The target is a DUF3168 domain-containing protein from Comamonas.

Target sequence: MEAILESTLKAICSRTFVTVAPSGTQTPFVVWQQTGGRDVSSWDNLPTKRHARVQISVWASTAMQAANIRAQIESTLRPQRSILCRPSAAHHMTYEPDTKLHGVQQVWEIWS

Starting minibinder: SVMERLRRLLFAGLEFINDFLQERDPDKYDEALDVLEEFLKDTAQEALENGFDVREAIRRAERRYRRDLRRELGGFYDEFMRGFRRALRRAN

All structures and binding outcomes here are computed predictions, not measurements.

## Mutant 1: Q22F

Binder Q22, in helix 1, has no reliable contacts, because the starting design cannot be confidently placed on the target. How does Q22F alter recognition?

Prediction: Recognition improves greatly. F22 rests against target S88 and A89, where its ring probably supplies a nonpolar anchor. This mutant becomes the template, the best design so far, on which further changes are made.

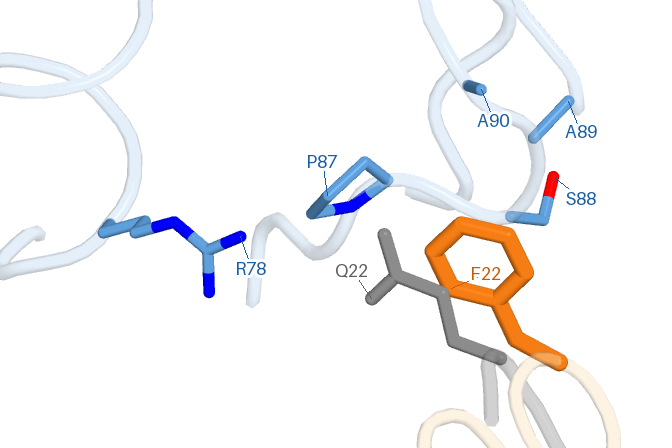
Q22F near target P87–A90, with the old side chain gray, the new one orange and target residues blue. Here and below, any dashes link polar atoms that lie close in one sampled model; the text follows the consensus of the predictions, so the two can differ.

## Mutant 2: L10I, E37L, Q45K

Binder L10 touches target W43, L46 and P47. In helix 2, E37 pairs with target R38 and hydrogen-bonds to target W111, while Q45 grazes target N45 and L46. Should L10I, E37L and Q45K be expected to gain binding?

Prediction: Yes, and this becomes the template. I10 keeps target L46 and P47, L37 brushes target R38 and W43, and K45 lies against target L46. Binder D30 now pairs with target R38, perhaps compensating for the lost acid. No single change can be credited.

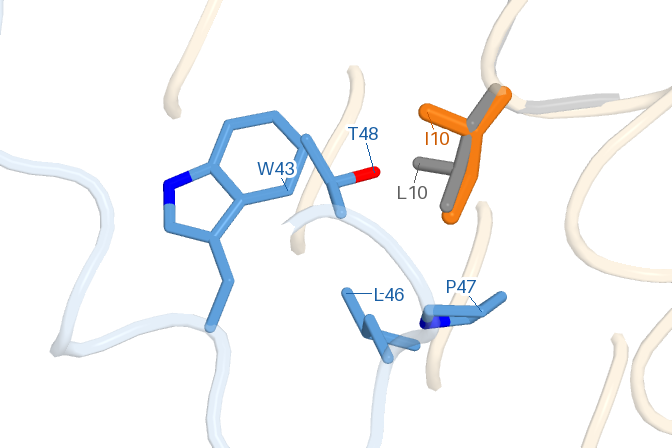
L10I beside target W43, L46 and P47.

## Mutant 3: R7Y, L14K, E15P, K45S

Binder R7 contacts target P47, R81 and S82; L14 touches target L84 and W111; E15 pairs with target R86; K45 meets target L46. Would R7Y, L14K, E15P and K45S make a stronger or weaker candidate?

Prediction: Much weaker, it seems, with no dependable placement on the target. A charge in a hydrophobic patch and a proline within helix 1 are both plausible causes.

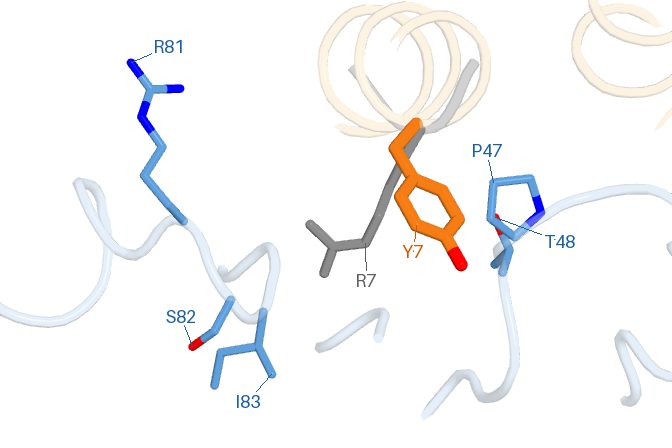
R7Y, overlaid on the template's pose, near target P47, R81 and S82.

## Mutant 4: M3Q

Binder M3 rests on target P47. How does M3Q stack up against the template?

Prediction: Roughly level, so the template stays. Q3 only skims target N45 and P47, suggesting that the methionine contact matters little.

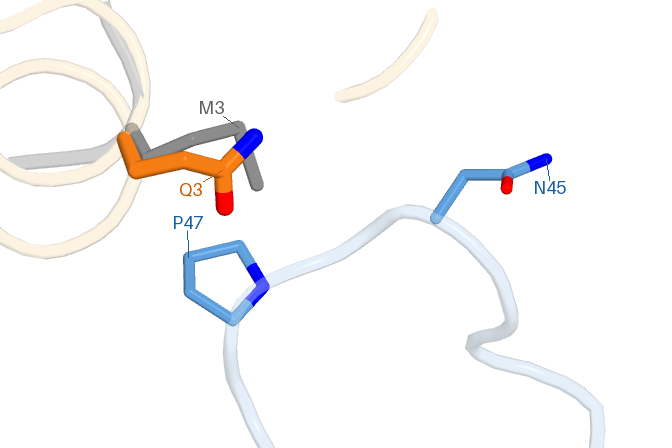
M3Q near target N45 and P47.

## Mutant 5: N18Y

Binder N18 touches target R86 and hydrogen-bonds to the target P87 backbone. How does N18Y alter recognition?

Prediction: Recognition is essentially unchanged, and the template stays. Y18 lies against target R86, E109 and W111, hydrogen-bonding to the last. Binder D19 gains a salt bridge to target R78 while D30 loses one to target R38, so gains and losses may cancel.

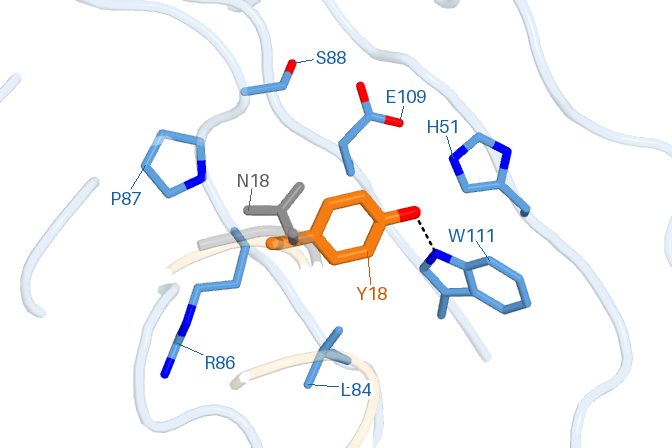
N18Y among target R86, P87, E109 and W111.

## Mutant 6: N18Y, D30E, L48R

Binder N18 contacts target R86 and P87, D30 pairs with target R38 and R53, and L48 has no stable partner. Should N18Y, D30E and L48R count as a predicted gain in binding?

Prediction: No, binding drops. Y18 contacts target R86 and P87, and R48 hydrogen-bonds to the target N45 backbone. E30 keeps target R53 but lies near target E109, so repulsion between acids may contribute.

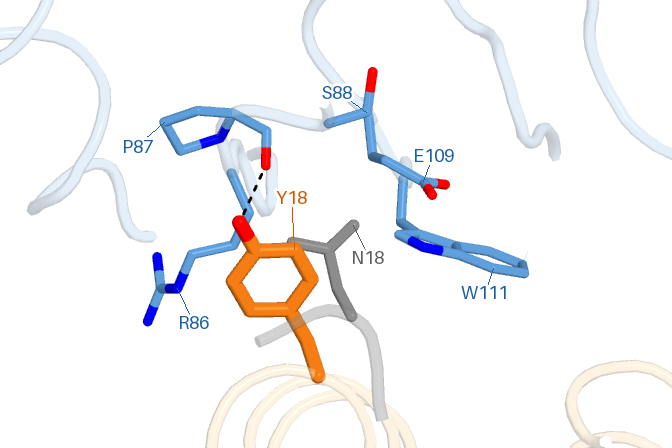
N18Y beside target R86, P87 and W111.

## Mutant 7: M3Q, N18Y, D25R, L48R

Binder M3 touches target P47, and N18 meets target R86 and P87; L48 and loop residue D25 lack lasting contacts. Would M3Q, N18Y, D25R and L48R make a stronger or weaker candidate?

Prediction: Stronger, it seems, and all four enter the template. Y18 nestles among target L84, R86, E109 and W111, hydrogen-bonding to the last. R48 bonds to the target N45 backbone, Q3 keeps target P47, and R25 stays unengaged. M3Q and N18Y were each neutral alone, so the gain probably needs the arginines or the combination.

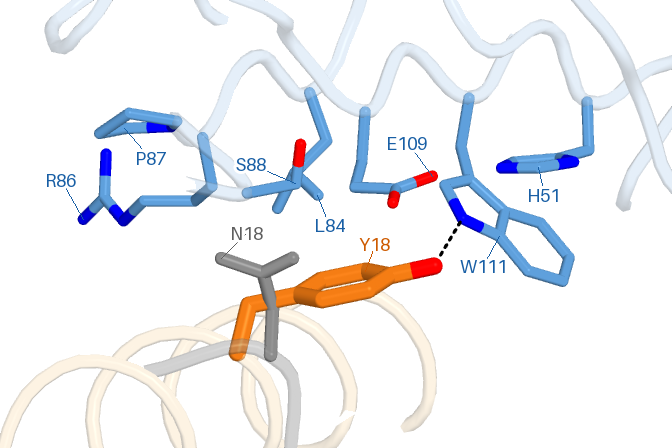
N18Y among target L84, R86, E109 and W111.

## Mutant 8: L6E, R7H, L14V, E15R

Binder L6 touches target L46 and P47; R7 hydrogen-bonds to target P47 and S82; L14 meets target L84 and W111; E15 pairs with target R86. How do L6E, R7H, L14V and E15R together compare with the template?

Prediction: Far behind it. E6 shifts to target N45, H7 loses both hydrogen bonds, and the smaller V14 keeps its partners. R15 faces target R86, likely turning attraction into repulsion, though any of the four may contribute.

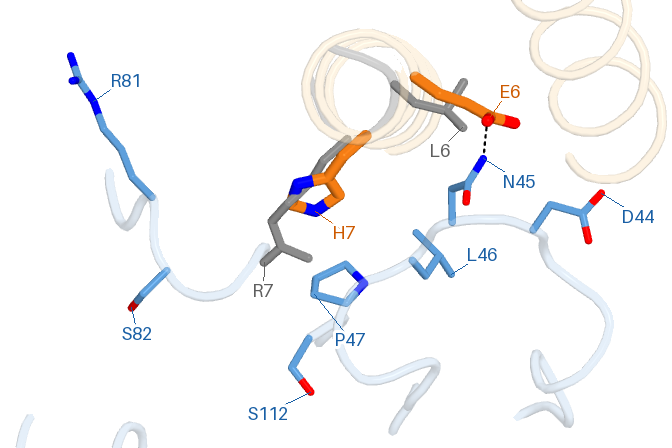
R7H and L6E near target N45, L46, P47 and S82.

## Mutant 9: E15D, F22Y, L37Y, A44L

Binder E15 pairs with target R86, F22 covers target P87–A90, L37 touches target R38 and W111, and A44 meets target L46. How do E15D, F22Y, L37Y and A44L alter recognition?

Prediction: Recognition worsens. D15 keeps the salt bridge without the packing, and Y22 reaches only target A89 and A90. Y37 adds target W43, and L44 keeps target L46. Looser packing along helix 1 may be responsible.

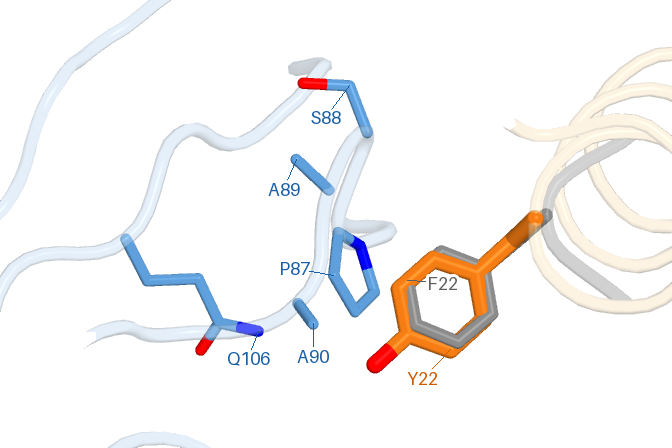
F22Y beside target P87–A90.

## Mutant 10: K45Y

Binder K45 forms a salt bridge with target D44 and leans on target L46. Should K45Y be expected to gain binding?

Prediction: No, the effect is neutral, and K45 stays. Y45 keeps target L46 and hydrogen-bonds to the target backbone at S42 and D44, perhaps offsetting the lost bridge.

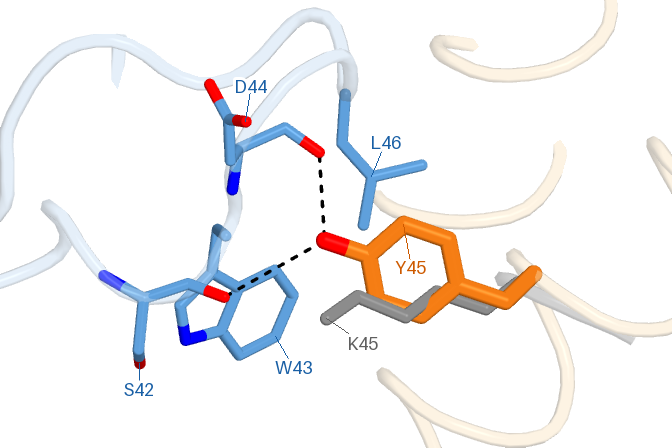
K45Y near target S42, D44 and L46.

## Mutant 11: L14I

Binder L14 sits against target L84 and W111. Would L14I be a stronger or weaker candidate?

Prediction: Much weaker, it seems. I14 keeps both partners, but binder F11, Y18 and L40 lose target I83, L84 and W43, respectively. Isoleucine branches closer to the backbone than leucine, which may disturb how the helix seats.

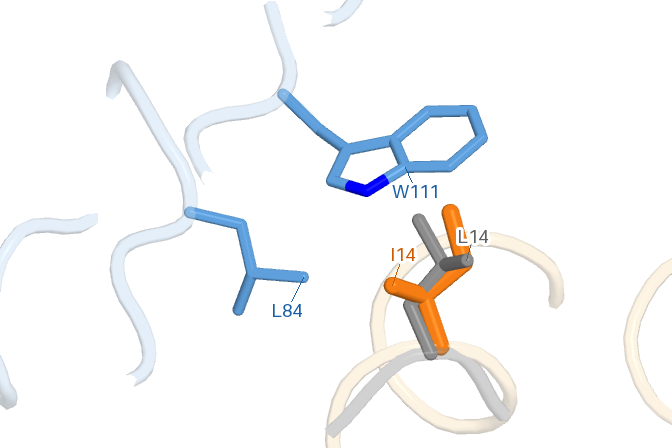
L14I against target L84 and W111.

## Mutant 12: F11P

Binder F11 touches target I83, L84, W111 and S112. How does F11P stack up against the template?

Prediction: Roughly level, and F11 stays. P11 merely grazes target L84, and binder R7 loses its hydrogen bonds, while Q3 gains one to target N45. The contacts do not explain this tolerance, especially as proline usually strains helices.

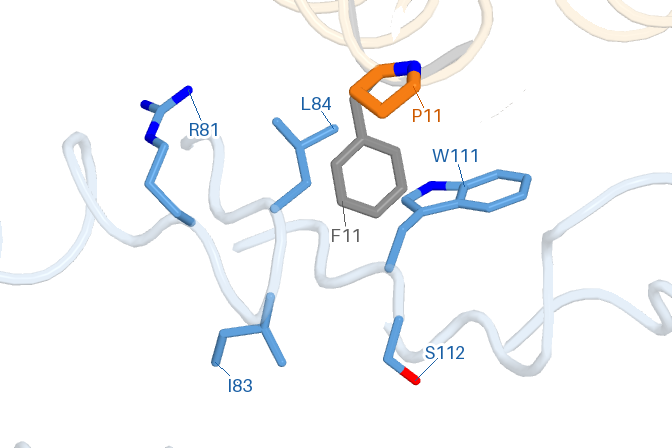
F11P near target I83, L84, W111 and S112.

## Mutant 13: I10L, Y18F, Y29L, K45R

Binder I10 touches target L46–T48, Y18 and Y29 hydrogen-bond to target W111 and E109 respectively, and K45 pairs with target D44. How do I10L, Y18F, Y29L and K45R alter recognition?

Prediction: Recognition worsens sharply. L10 shifts toward target W43, and R45 trades the salt bridge for a bond to the target S42 backbone. F18 retains only target E109 and W111, and L29 only target S88. Losing both tyrosine hydroxyls may matter, though neither loss is isolated.

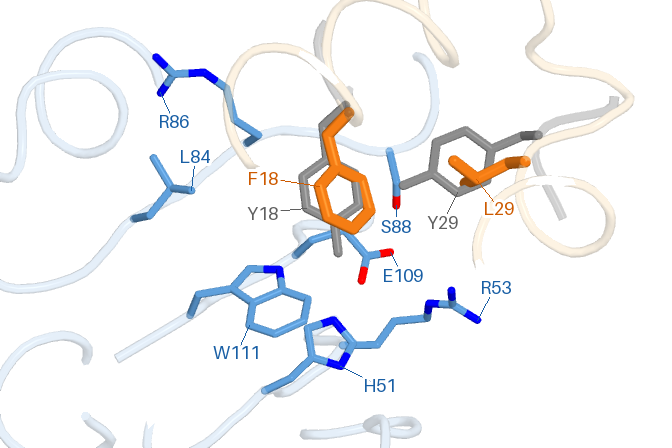
Y18F and Y29L near target R86, S88, E109 and W111.

## Mutant 14: I10L, F22E, T43V, K45R

Binder I10 touches target L46–T48, F22 covers target P87–A90, T43 has no regular partner, and K45 pairs with target D44. Should I10L, F22E, T43V and K45R count as a predicted gain in binding?

Prediction: No, binding falls. L10 and R45 again reach target W43 and S42 respectively, and V43 remains unengaged. E22 pairs with target R78, probably a poor exchange for the ring's packing.

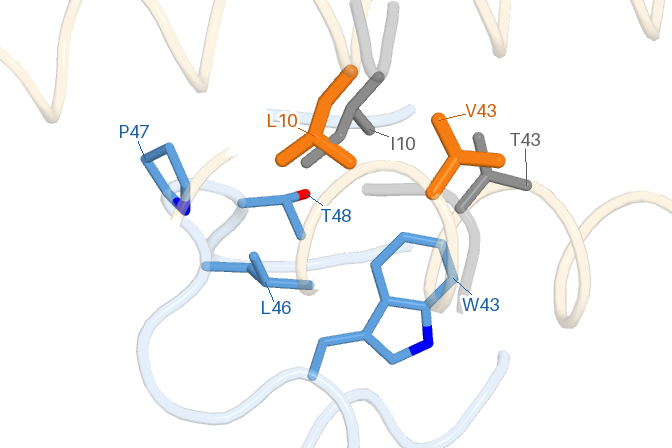
I10L and T43V with target W43, L46, P47 and T48.

## Mutant 15: Q3M

Binder Q3 touches target P47. Would the reversion Q3M be a stronger or weaker candidate?

Prediction: Neither; it seems equivalent, and Q3 stays. M3 meets the same proline, again suggesting a permissive position.

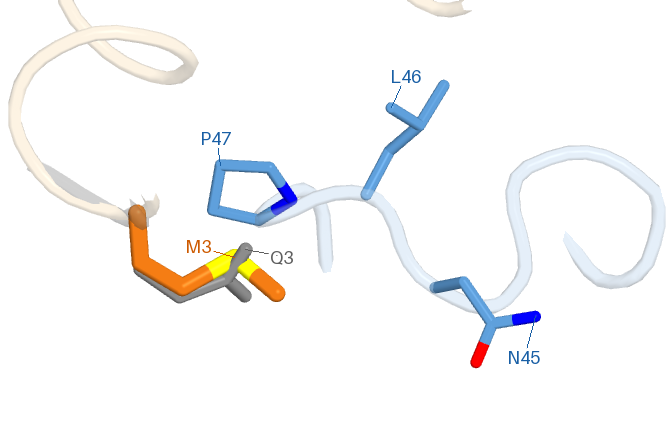
Q3M near target N45–P47.

## Mutant 16: R7K

Binder R7 rests on target P47 and hydrogen-bonds to the target backbone at P47 and S82. How does R7K compare with the template?

Prediction: Roughly level, and R7 stays. K7 keeps the packing without the hydrogen bonds, so those bonds appear dispensable.

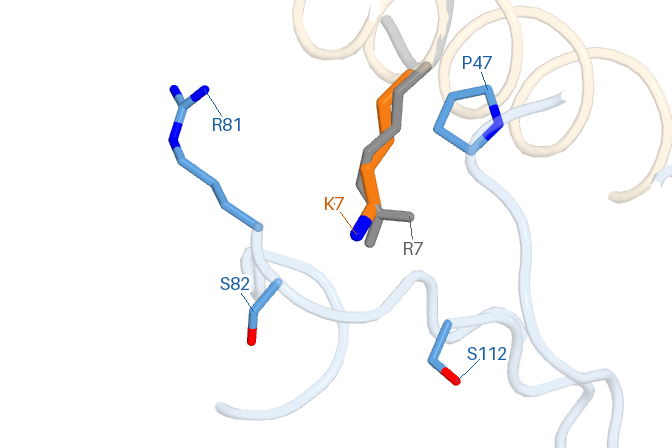
R7K near target P47 and S82.

## Mutant 17: L6Y

Binder L6 lies against target L46 and P47. How does L6Y alter recognition?

Prediction: Recognition worsens. Y6 keeps target L46 and bonds to the target D44 backbone, but leaves target P47. Binder I10 also loses target P47 and T48, suggesting that the bulky ring upsets the fit against this loop.

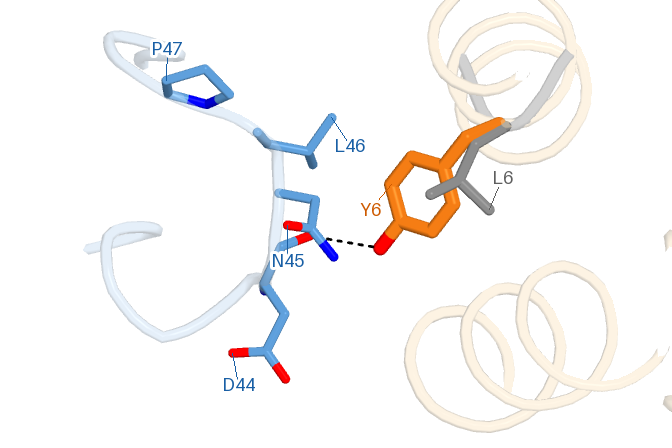
L6Y beside target D44, L46 and P47.

## What this target wants

The best design is mutant 7, predicted to bind far better than the start. It carries M3Q, L10I, N18Y, Q22F, D25R, E37L, Q45K and L48R.

Final sequence: SVQERLRRLIFAGLEFIYDFLFERRPDKYDEALDVLLEFLKDTAKEARENGFDVREAIRRAERRYRRDLRRELGGFYDEFMRGFRRALRRAN

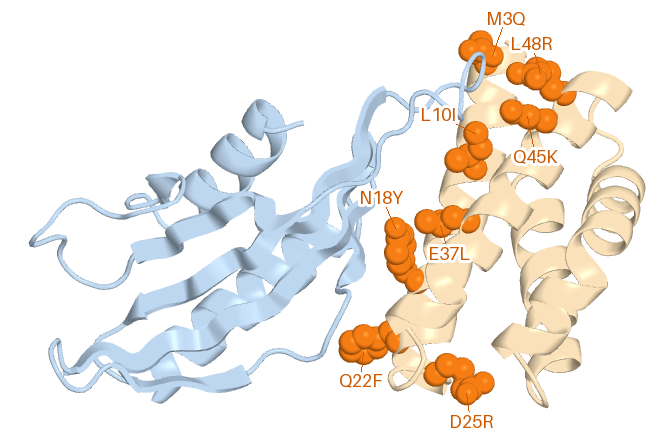
The final complex, with the target pale blue, the binder pale orange and side chains that differ from the start as orange spheres.

The predictions favor well-fitted hydrophobic side chains along binder helix 1. Single changes support phenylalanine at 22 against target P87–A90, leucine at 14 against target L84 and W111, and leucine at 6 against target L46 and P47.

Combined changes give less certain support to isoleucine at binder position 10, glutamate at 15 facing target R86, aspartate at 30 facing target R53, and tyrosines at 18 and 29 hydrogen-bonding to target W111 and E109. Binder positions 3, 7, 11 and 45 tolerate the single changes tried, so a contact need not be a requirement.

The predictions disfavor isoleucine at binder position 14 and tyrosine at 6. More tentatively, they disfavor charges at the hydrophobic anchors, a positive charge facing target R86, and an acid reaching toward target E109.